Engineer: What is the target, and where does the binder sit on it?

Analyst: It is the Microcin-D immunity protein from Enterobacteriaceae. The binder, a nanobody, is modelled against a mostly helical patch with some loop residues. Every structure and binding outcome we discuss is calculated, and none is measured.

Engineer: Here is the target sequence: MSIKLIDLARQLVSSKISADDFENQFFKSWRDEGKSGQLAKDSKDIGDCAAEIFILADCYTPDSVRRESELDADGLRKEVKATLEKFHLL

And here is the starting nanobody: EVQLVESGGGLVQPGGSLRLSCAASGFTISKYWMSWVRQAPGKGLEWIGRIYLSGRTGYNPSLKSLVTISRDNSKNTLYLQMNSLRAEDTATYYCARMSLYYLEPDYWGQGTTVTVSS

Co-folded model of the target and the binder:
């Protein structure tokens, strides 16, 4: 179950963890859930939400020079919040 | 059939620069994380860095100032630019595709050898 992935996203949105910590922990938890088979067992809504957040985390960079498609910490937080709201998981 | 073919290795003098290529076939490189890894003679594998779906990159902190990873999606090719090469950079260099499900390498190239020597 991807409850851990959603909880990490909530911690990011509430600023309980930094964007760098979120990125590292989110991808680690994603890998762990993939290996255990949990990622495949999520409900459609939770799975879709986590997949959208994966793409957002993929776009995040701490670097001050960013490509057009990349997000800074504030942008990541805003987009993750919007995604959680869309899926009613905030 | 997934294939990764590295090229561009060879002999280079200390202080020199080299660009390695990894030609991918059987999949689209922009749809996977891709990584560069090296292995010096008699040593274990050392992660160099990766390129994400978005095109952003992440590096081994000890190598960050020396290397740049890029890709050309129109040629389905991954690159490793290396500068200010030293004898300790002598190694076989591999590209790898990362499984998105496991976030671990699932396919490797055969490697290309770089020798840094006077």
């Amino acid at each position: 179950m991807s409850i851990k992935l959603i909880d990490l996203a909530r911690q990011l949105v509430s600023s309980k963890i930094s964007a760098d910590d979120f990125e590292n922990q989110f991808f680690k938890s994603w890998r762990d859930e993939g290996k255990s088979g949990q990622l495949a067992k999520d409900s459609k809504d939770i799975g879709d939400c986590a997949a959208e957040i994966f793409i957002l985390a993929d776009c995040y960079t701490p670097d001050s020079v960013r490509r057009e498609s990349e997000l800074d910490a504030d942008g990541l937080r805003k987009e993750v919040k919007a995604t959680l709201e869309k899926f009613h998981l905030l | 059939e997934v294939q990764l073919v590295e090229s561009g290795g060879g002999l280079v003098q200390p202080g020199g620069s080299l660009r390695l290529s990894c030609a991918a076939s059987g999949f689209t490189i922009s749809k996977y994380w891709m990584s560069w890894v090296r292995q010096a003679p008699g040593k274990g594998l050392e992660w160099i860095g990766r390129i994400y779906l978005s095109g952003r990159t992440g590096y081994n902190p000890s190598l960050k100032s020396l290397v740049t990873i890029s890709r050309d999606n129109s040629k389905n090719t991954l690159y490793l630019q290396m500068n200010s090469l030293r004898a300790e950079d002598t190694a076989t260099y591999y590209c790898a595709r990362m499984s998105l499900y496991y976030l671990e390498p699932d396919y490797w190239g055969q490697g290309t050898t770089v020798t840094v020597s006077s």

How do they meet?

Analyst: Numbering runs sequentially along each chain, with no antibody scheme. The binder's Trp33 in CDR1 and Leu103 in CDR3 rest against the target's Phe27 and Phe54. CDR2 gathers around target Asp58, while CDR3 also covers target Trp30, Arg31, Gly34 and Lys35. Each design mutates the nanobody and is compared with the parent sequence, meaning the best so far.

Engineer: What does tyrosine 102 to isoleucine do?

Analyst: It gives a predicted gain and is carried forward. Both side chains at this CDR3 position lie against target Gly34 and Lys35. A compact aliphatic group may fit that helix surface more comfortably, though the unchanged contacts do not settle why.

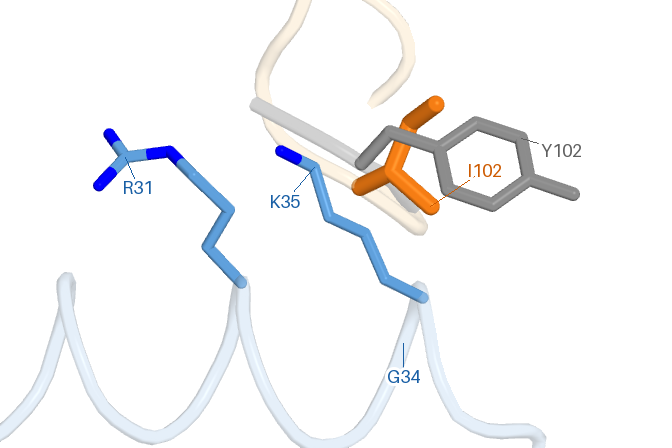
Tyrosine 102 to isoleucine, with the old side chain gray, the new one orange, and target Arg31, Gly34 and Lys35 blue. Dashes in these pictures mark polar contacts in a single prediction; the text goes by what most predictions agree on, which may be fewer bonds.

Engineer: How about arginine 56 to tyrosine with tyrosine 101 to threonine?

Analyst: That is a large predicted loss. In the parent sequence, Arg56 in CDR2 forms a salt bridge with target Glu23 and hydrogen bonds to the backbone of target Ala57, Asp58 and Tyr60. Tyr101 in CDR3 touches target Gly34, Leu39 and Ala40. The variant cannot be placed reliably, so its contacts are unknown. Losing the positive charge is a plausible cause, but the mutations come together.

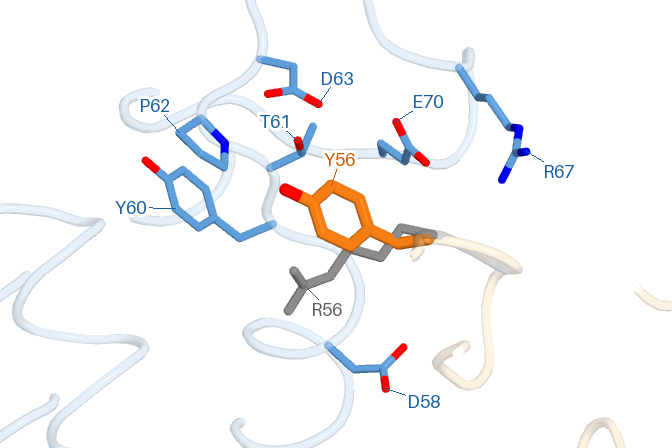
Arginine 56 to tyrosine, overlaid on the parent pose near target Asp58, Tyr60, Arg67 and Glu70.

Engineer: And leucine 53 to glycine?

Analyst: The design is predicted to bind far worse. Leu53 in CDR2 leans on target Asp58 and hydrogen bonds to it through its own backbone. With glycine, no dependable binding arrangement emerges. Removing the side chain probably costs packing and loosens the loop that presents that bond.

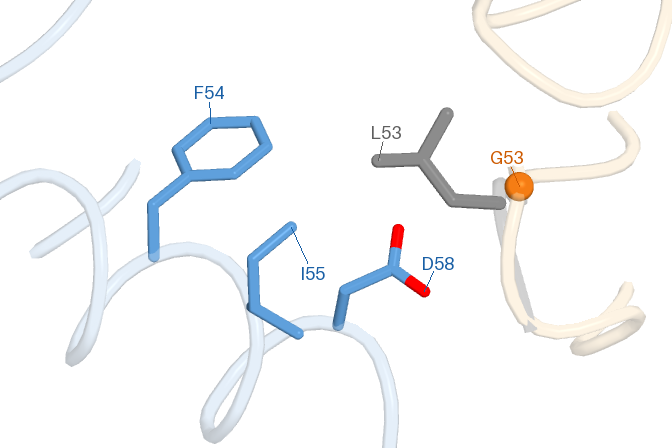
Leucine 53 to glycine, overlaid on the parent pose beside target Phe54, Ile55 and Asp58.

Engineer: What happens with tyrosine 101 to isoleucine?

Analyst: It is predicted to bind better, and Ile101 joins the parent sequence. Tyrosine touches target Gly34, Leu39 and Ala40 and hydrogen bonds to the Ala40 backbone, whereas isoleucine keeps only the Gly34 contact. Binder Arg50 also ends up near target Arg31, a like charge. These contacts do not explain the gain, but they suggest that tyrosine's longer reach is dispensable.

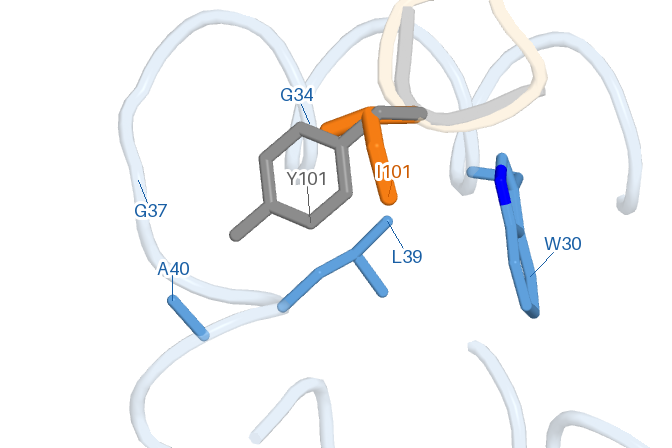
Tyrosine 101 to isoleucine, with target Trp30, Gly34, Leu39 and Ala40.

Engineer: What about tryptophan 33 to lysine plus leucine 103 to tryptophan?

Analyst: The pair brings a large predicted loss. Binder Trp33 lies against target Phe27 and Phe54 and hydrogen bonds to Asp58, while binder Leu103 nestles among target Phe27, Trp30, Arg31 and Phe54. The variant's placement is uncertain. Lysine may put a charge on a greasy surface and tryptophan may crowd it, though neither can be blamed alone.

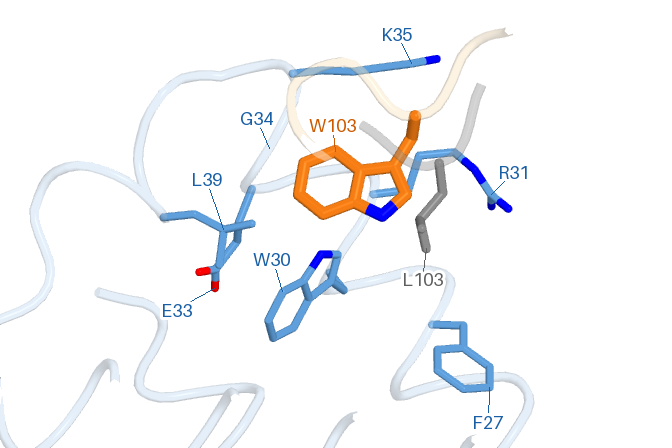
Leucine 103 to tryptophan, overlaid on the parent pose near target Phe27, Trp30, Arg31 and Lys35.

Engineer: How does arginine 56 to methionine fare?

Analyst: Predicted binding is far worse. The salt bridge to target Glu23 and the bonds to the target backbone disappear, and the nanobody adopts a different pose, with Met56 against target Gly75. Methionine is long and flexible but uncharged, and its side chain donates no hydrogen bonds. That suggests arginine's charged tip anchors the original arrangement.

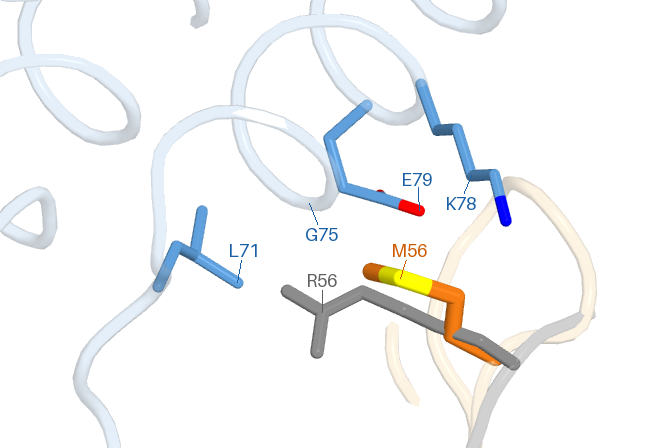
Arginine 56 to methionine, with the old binder laid onto the new pose near target Leu71, Gly75, Lys78 and Glu79.

Engineer: And the binder's glycine 58 to serine?

Analyst: Predicted binding is essentially unchanged, so the parent sequence keeps glycine. Neither residue at this CDR2 position makes a lasting contact with the target, which may be why a small side chain is tolerated.

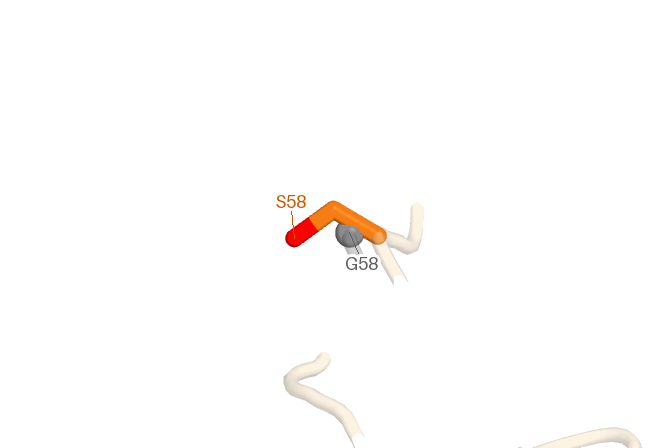
Glycine 58 to serine, with no target residue near enough to draw.

Engineer: What comes of leucine 53 to asparagine with glutamate 104 to glutamine?

Analyst: A large predicted loss. In the parent sequence, Leu53 sits against target Asp58, and Glu104 in CDR3 forms a salt bridge with target Lys35. No trustworthy pose is available for the variant. Asparagine trades a hydrophobic side chain for a polar one and glutamine removes a complementary charge, so either or both could matter.

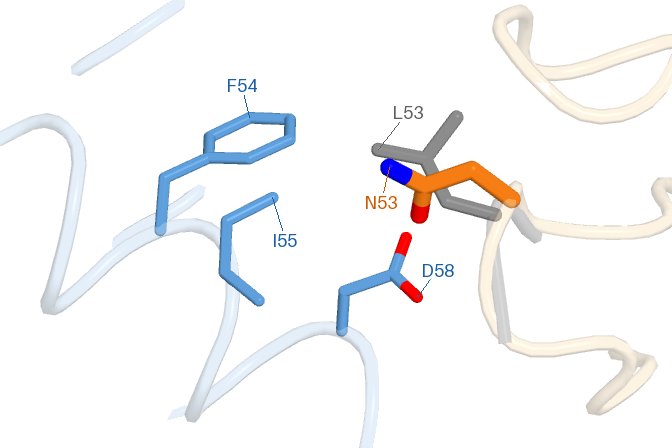
Leucine 53 to asparagine, overlaid on the parent pose beside target Phe54, Ile55 and Asp58.

Engineer: What does leucine 100 to tryptophan do?

Analyst: This design is predicted to bind far worse. The CDR3 residue keeps its backbone hydrogen bond to target Trp30 and adds contact with target Phe54. Binder Ser54 and Ile102 also gain backbone hydrogen bonds to target Arg67 and Arg31, respectively. The contacts leave the loss unexplained, although the bulky ring might strain the loop. Added contacts need not mean a better design.

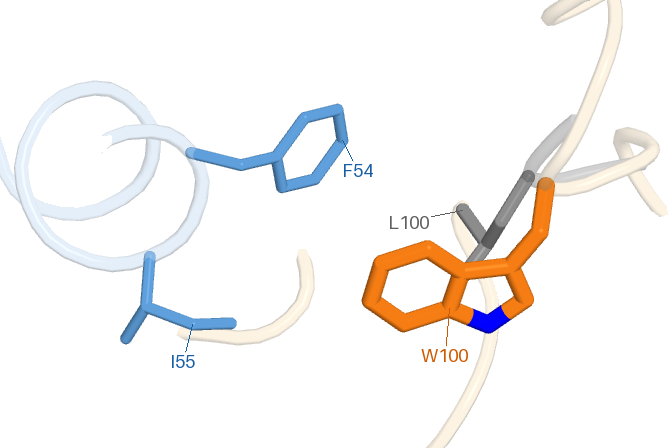
Leucine 100 to tryptophan, with target Phe54 and Ile55.

Engineer: How about arginine 56 to lysine with methionine 98 to isoleucine?

Analyst: Together they give a predicted gain, and both are carried forward. Lys56 preserves the salt bridge to target Glu23 and the bonds to the backbone of Ala57, Asp58 and Tyr60, as a positive hydrogen bond donor can. It no longer rests against Tyr60, and binder Ile101 eases off target Gly34. Position 98 in CDR3 has no persistent target contact with either residue. Which mutation supplies the gain is unresolved.

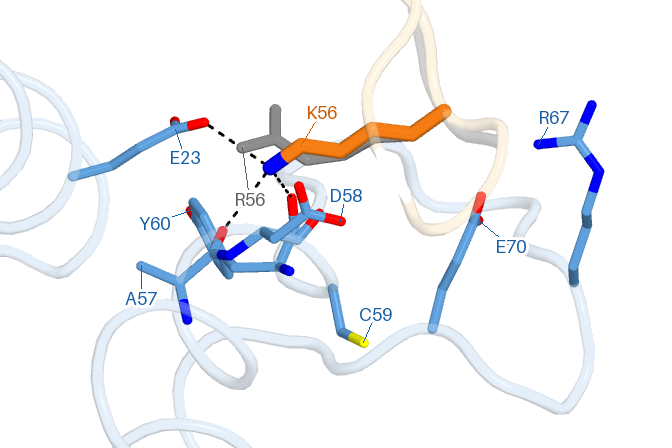
Arginine 56 to lysine, with target Glu23, Ala57, Asp58 and Tyr60.

Engineer: And proline 105 to tyrosine?

Analyst: That is a predicted loss. Neither residue at this CDR3 position steadily touches the target, but binder Tyr52 loses its contact with target Asp58, and binder Arg50 is no longer close to target Arg31. Proline restricts the backbone, so it may help indirectly by holding the loop's shape.

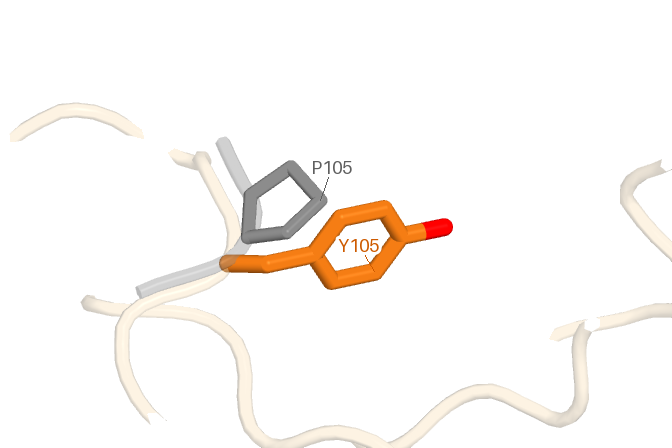
Proline 105 to tyrosine, with no target residue within drawing range.

Engineer: What happens with tyrosine 52 to glutamine?

Analyst: It is predicted to bind worse. Tyr52 in CDR2 lies against target Asp58, and glutamine replaces that packing with a hydrogen bond. Binder Lys56 also stops packing against Asp58, and binder Arg50 parts from target Arg31. The broad ring may support this region better than a flexible amide does.

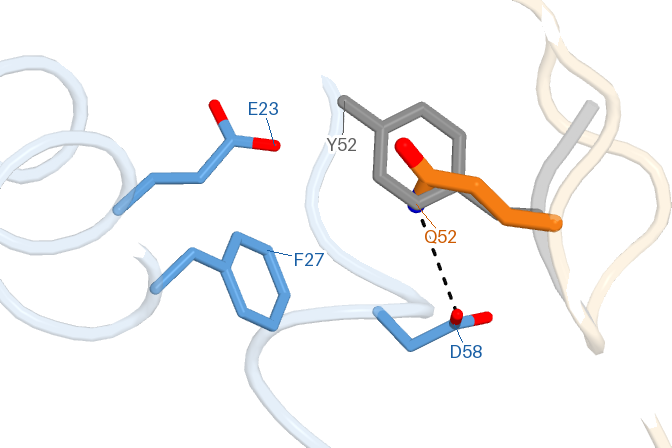
Tyrosine 52 to glutamine, with target Glu23, Phe27 and Asp58.

Engineer: What about leucine 53 to proline plus glycine 55 to asparagine?

Analyst: The predicted loss is large. Both parent residues hydrogen bond through their backbones, Leu53 to target Asp58 and Gly55 to target Arg67, and the variant has no reliable placement. Proline lacks a backbone amide hydrogen, and replacing glycine narrows the shapes a turn can take. Either could disturb CDR2.

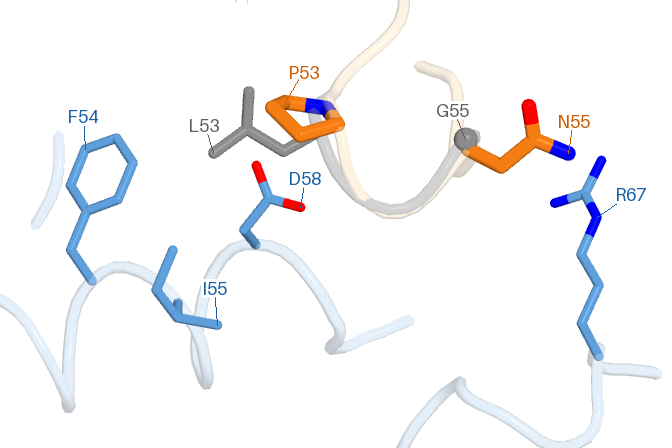
Leucine 53 to proline and glycine 55 to asparagine, overlaid on the parent pose near target Phe54, Ile55, Asp58 and Arg67.

Engineer: How does lysine 56 to arginine with isoleucine 101 to proline fare?

Analyst: The combination is predicted to bind worse. Arg56 keeps lysine's polar contacts and again rests on target Tyr60. Pro101, like isoleucine, only grazes target Trp30, Gly34 and Leu39. Binder Tyr52 loses contact with target Asp58. The result could reflect a preference for lysine or a cost of stiffening CDR3, and this design cannot separate them.

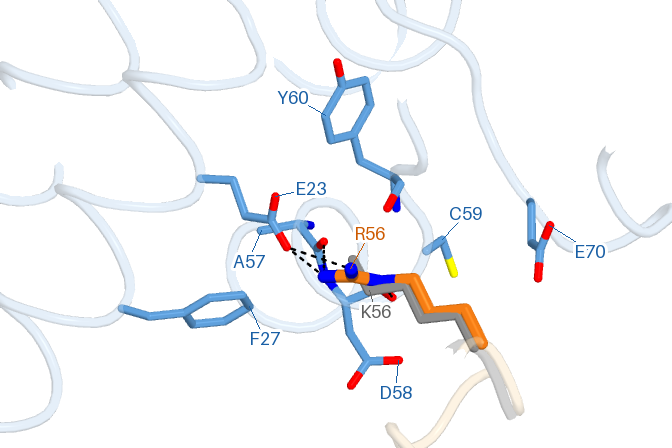
Lysine 56 to arginine, with target Glu23, Ala57, Asp58 and Tyr60.

Engineer: And leucine 103 to isoleucine?

Analyst: It gives a predicted loss. Isoleucine still touches target Trp30 and Arg31 but loses Phe27 and Phe54, along with the backbone hydrogen bond to Arg31. Binder Arg50 also moves away from that arginine. The side chains are equal in size, so leucine's branching farther from the backbone probably helps it reach the aromatic rings.

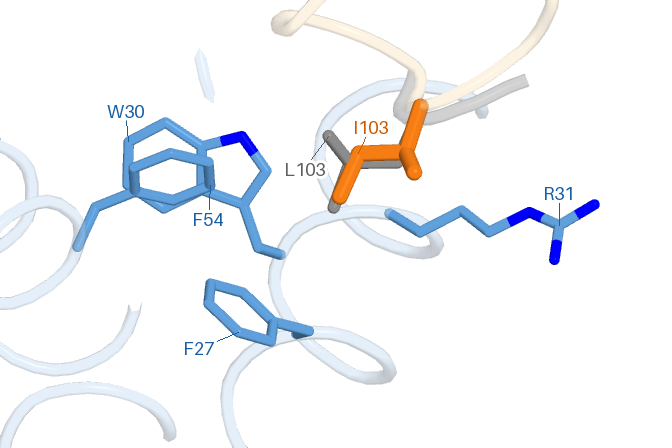
Leucine 103 to isoleucine, with target Phe27, Trp30, Arg31 and Phe54.

Engineer: What does isoleucine 102 to tyrosine do?

Analyst: Predicted binding is worse, so isoleucine stays. Both residues contact target Gly34 and Lys35, but with tyrosine, binder Leu103 loses its backbone hydrogen bond to target Arg31, and binder Arg50 is no longer near Arg31. The larger ring may shift the neighbouring backbone. The preference agrees with the earlier comparison at this position.

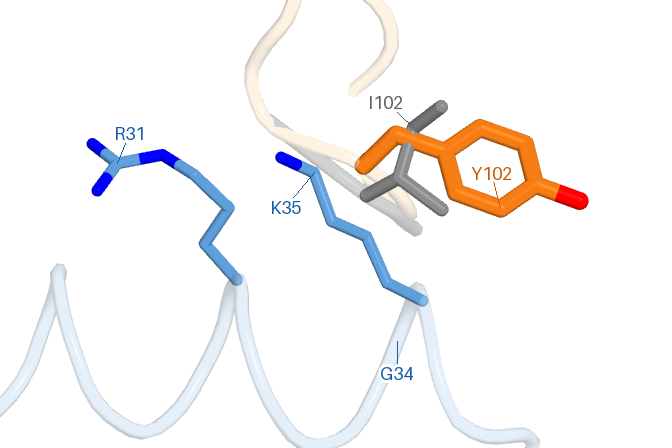
Isoleucine 102 to tyrosine, with target Arg31, Gly34 and Lys35.

Engineer: Which design is best overall?

Analyst: It combines arginine 56 to lysine, methionine 98 to isoleucine, tyrosine 101 to isoleucine and tyrosine 102 to isoleucine. It is predicted to bind far better than the start, with a confidently modelled interface. Its sequence is: EVQLVESGGGLVQPGGSLRLSCAASGFTISKYWMSWVRQAPGKGLEWIGRIYLSGKTGYNPSLKSLVTISRDNSKNTLYLQMNSLRAEDTATYYCARISLIILEPDYWGQGTTVTVSS

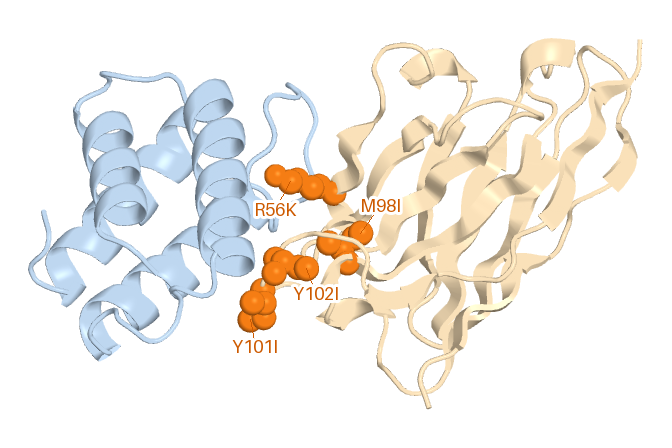
The whole final complex, with the target pale blue, the binder pale orange, and side chains that differ from the start as orange spheres.

Engineer: So what does this target want from a binder?

Analyst: The predictions favor a polar anchor beside well-fitted hydrophobic packing. Binder position 56 calls for a positive hydrogen bond donor, lysine or arginine, to meet target Glu23 and the backbone around Asp58. Binder Tyr52, Leu53 and Ser54 surround that aspartate, while Gly55 bonds to target Arg67. Binder Trp33 and Leu103 cover target Phe27 and Phe54, and binder Glu104 pairs with target Arg31 and Lys35, though Trp33 and Glu104 are never mutated alone.

In CDR3, the predictions prefer isoleucine to tyrosine at 101 and 102, and proline to tyrosine at 105. They disfavor removing the charge at 56, replacing Leu53 with glycine, enlarging Leu100 to tryptophan, or moving the branch point at 103.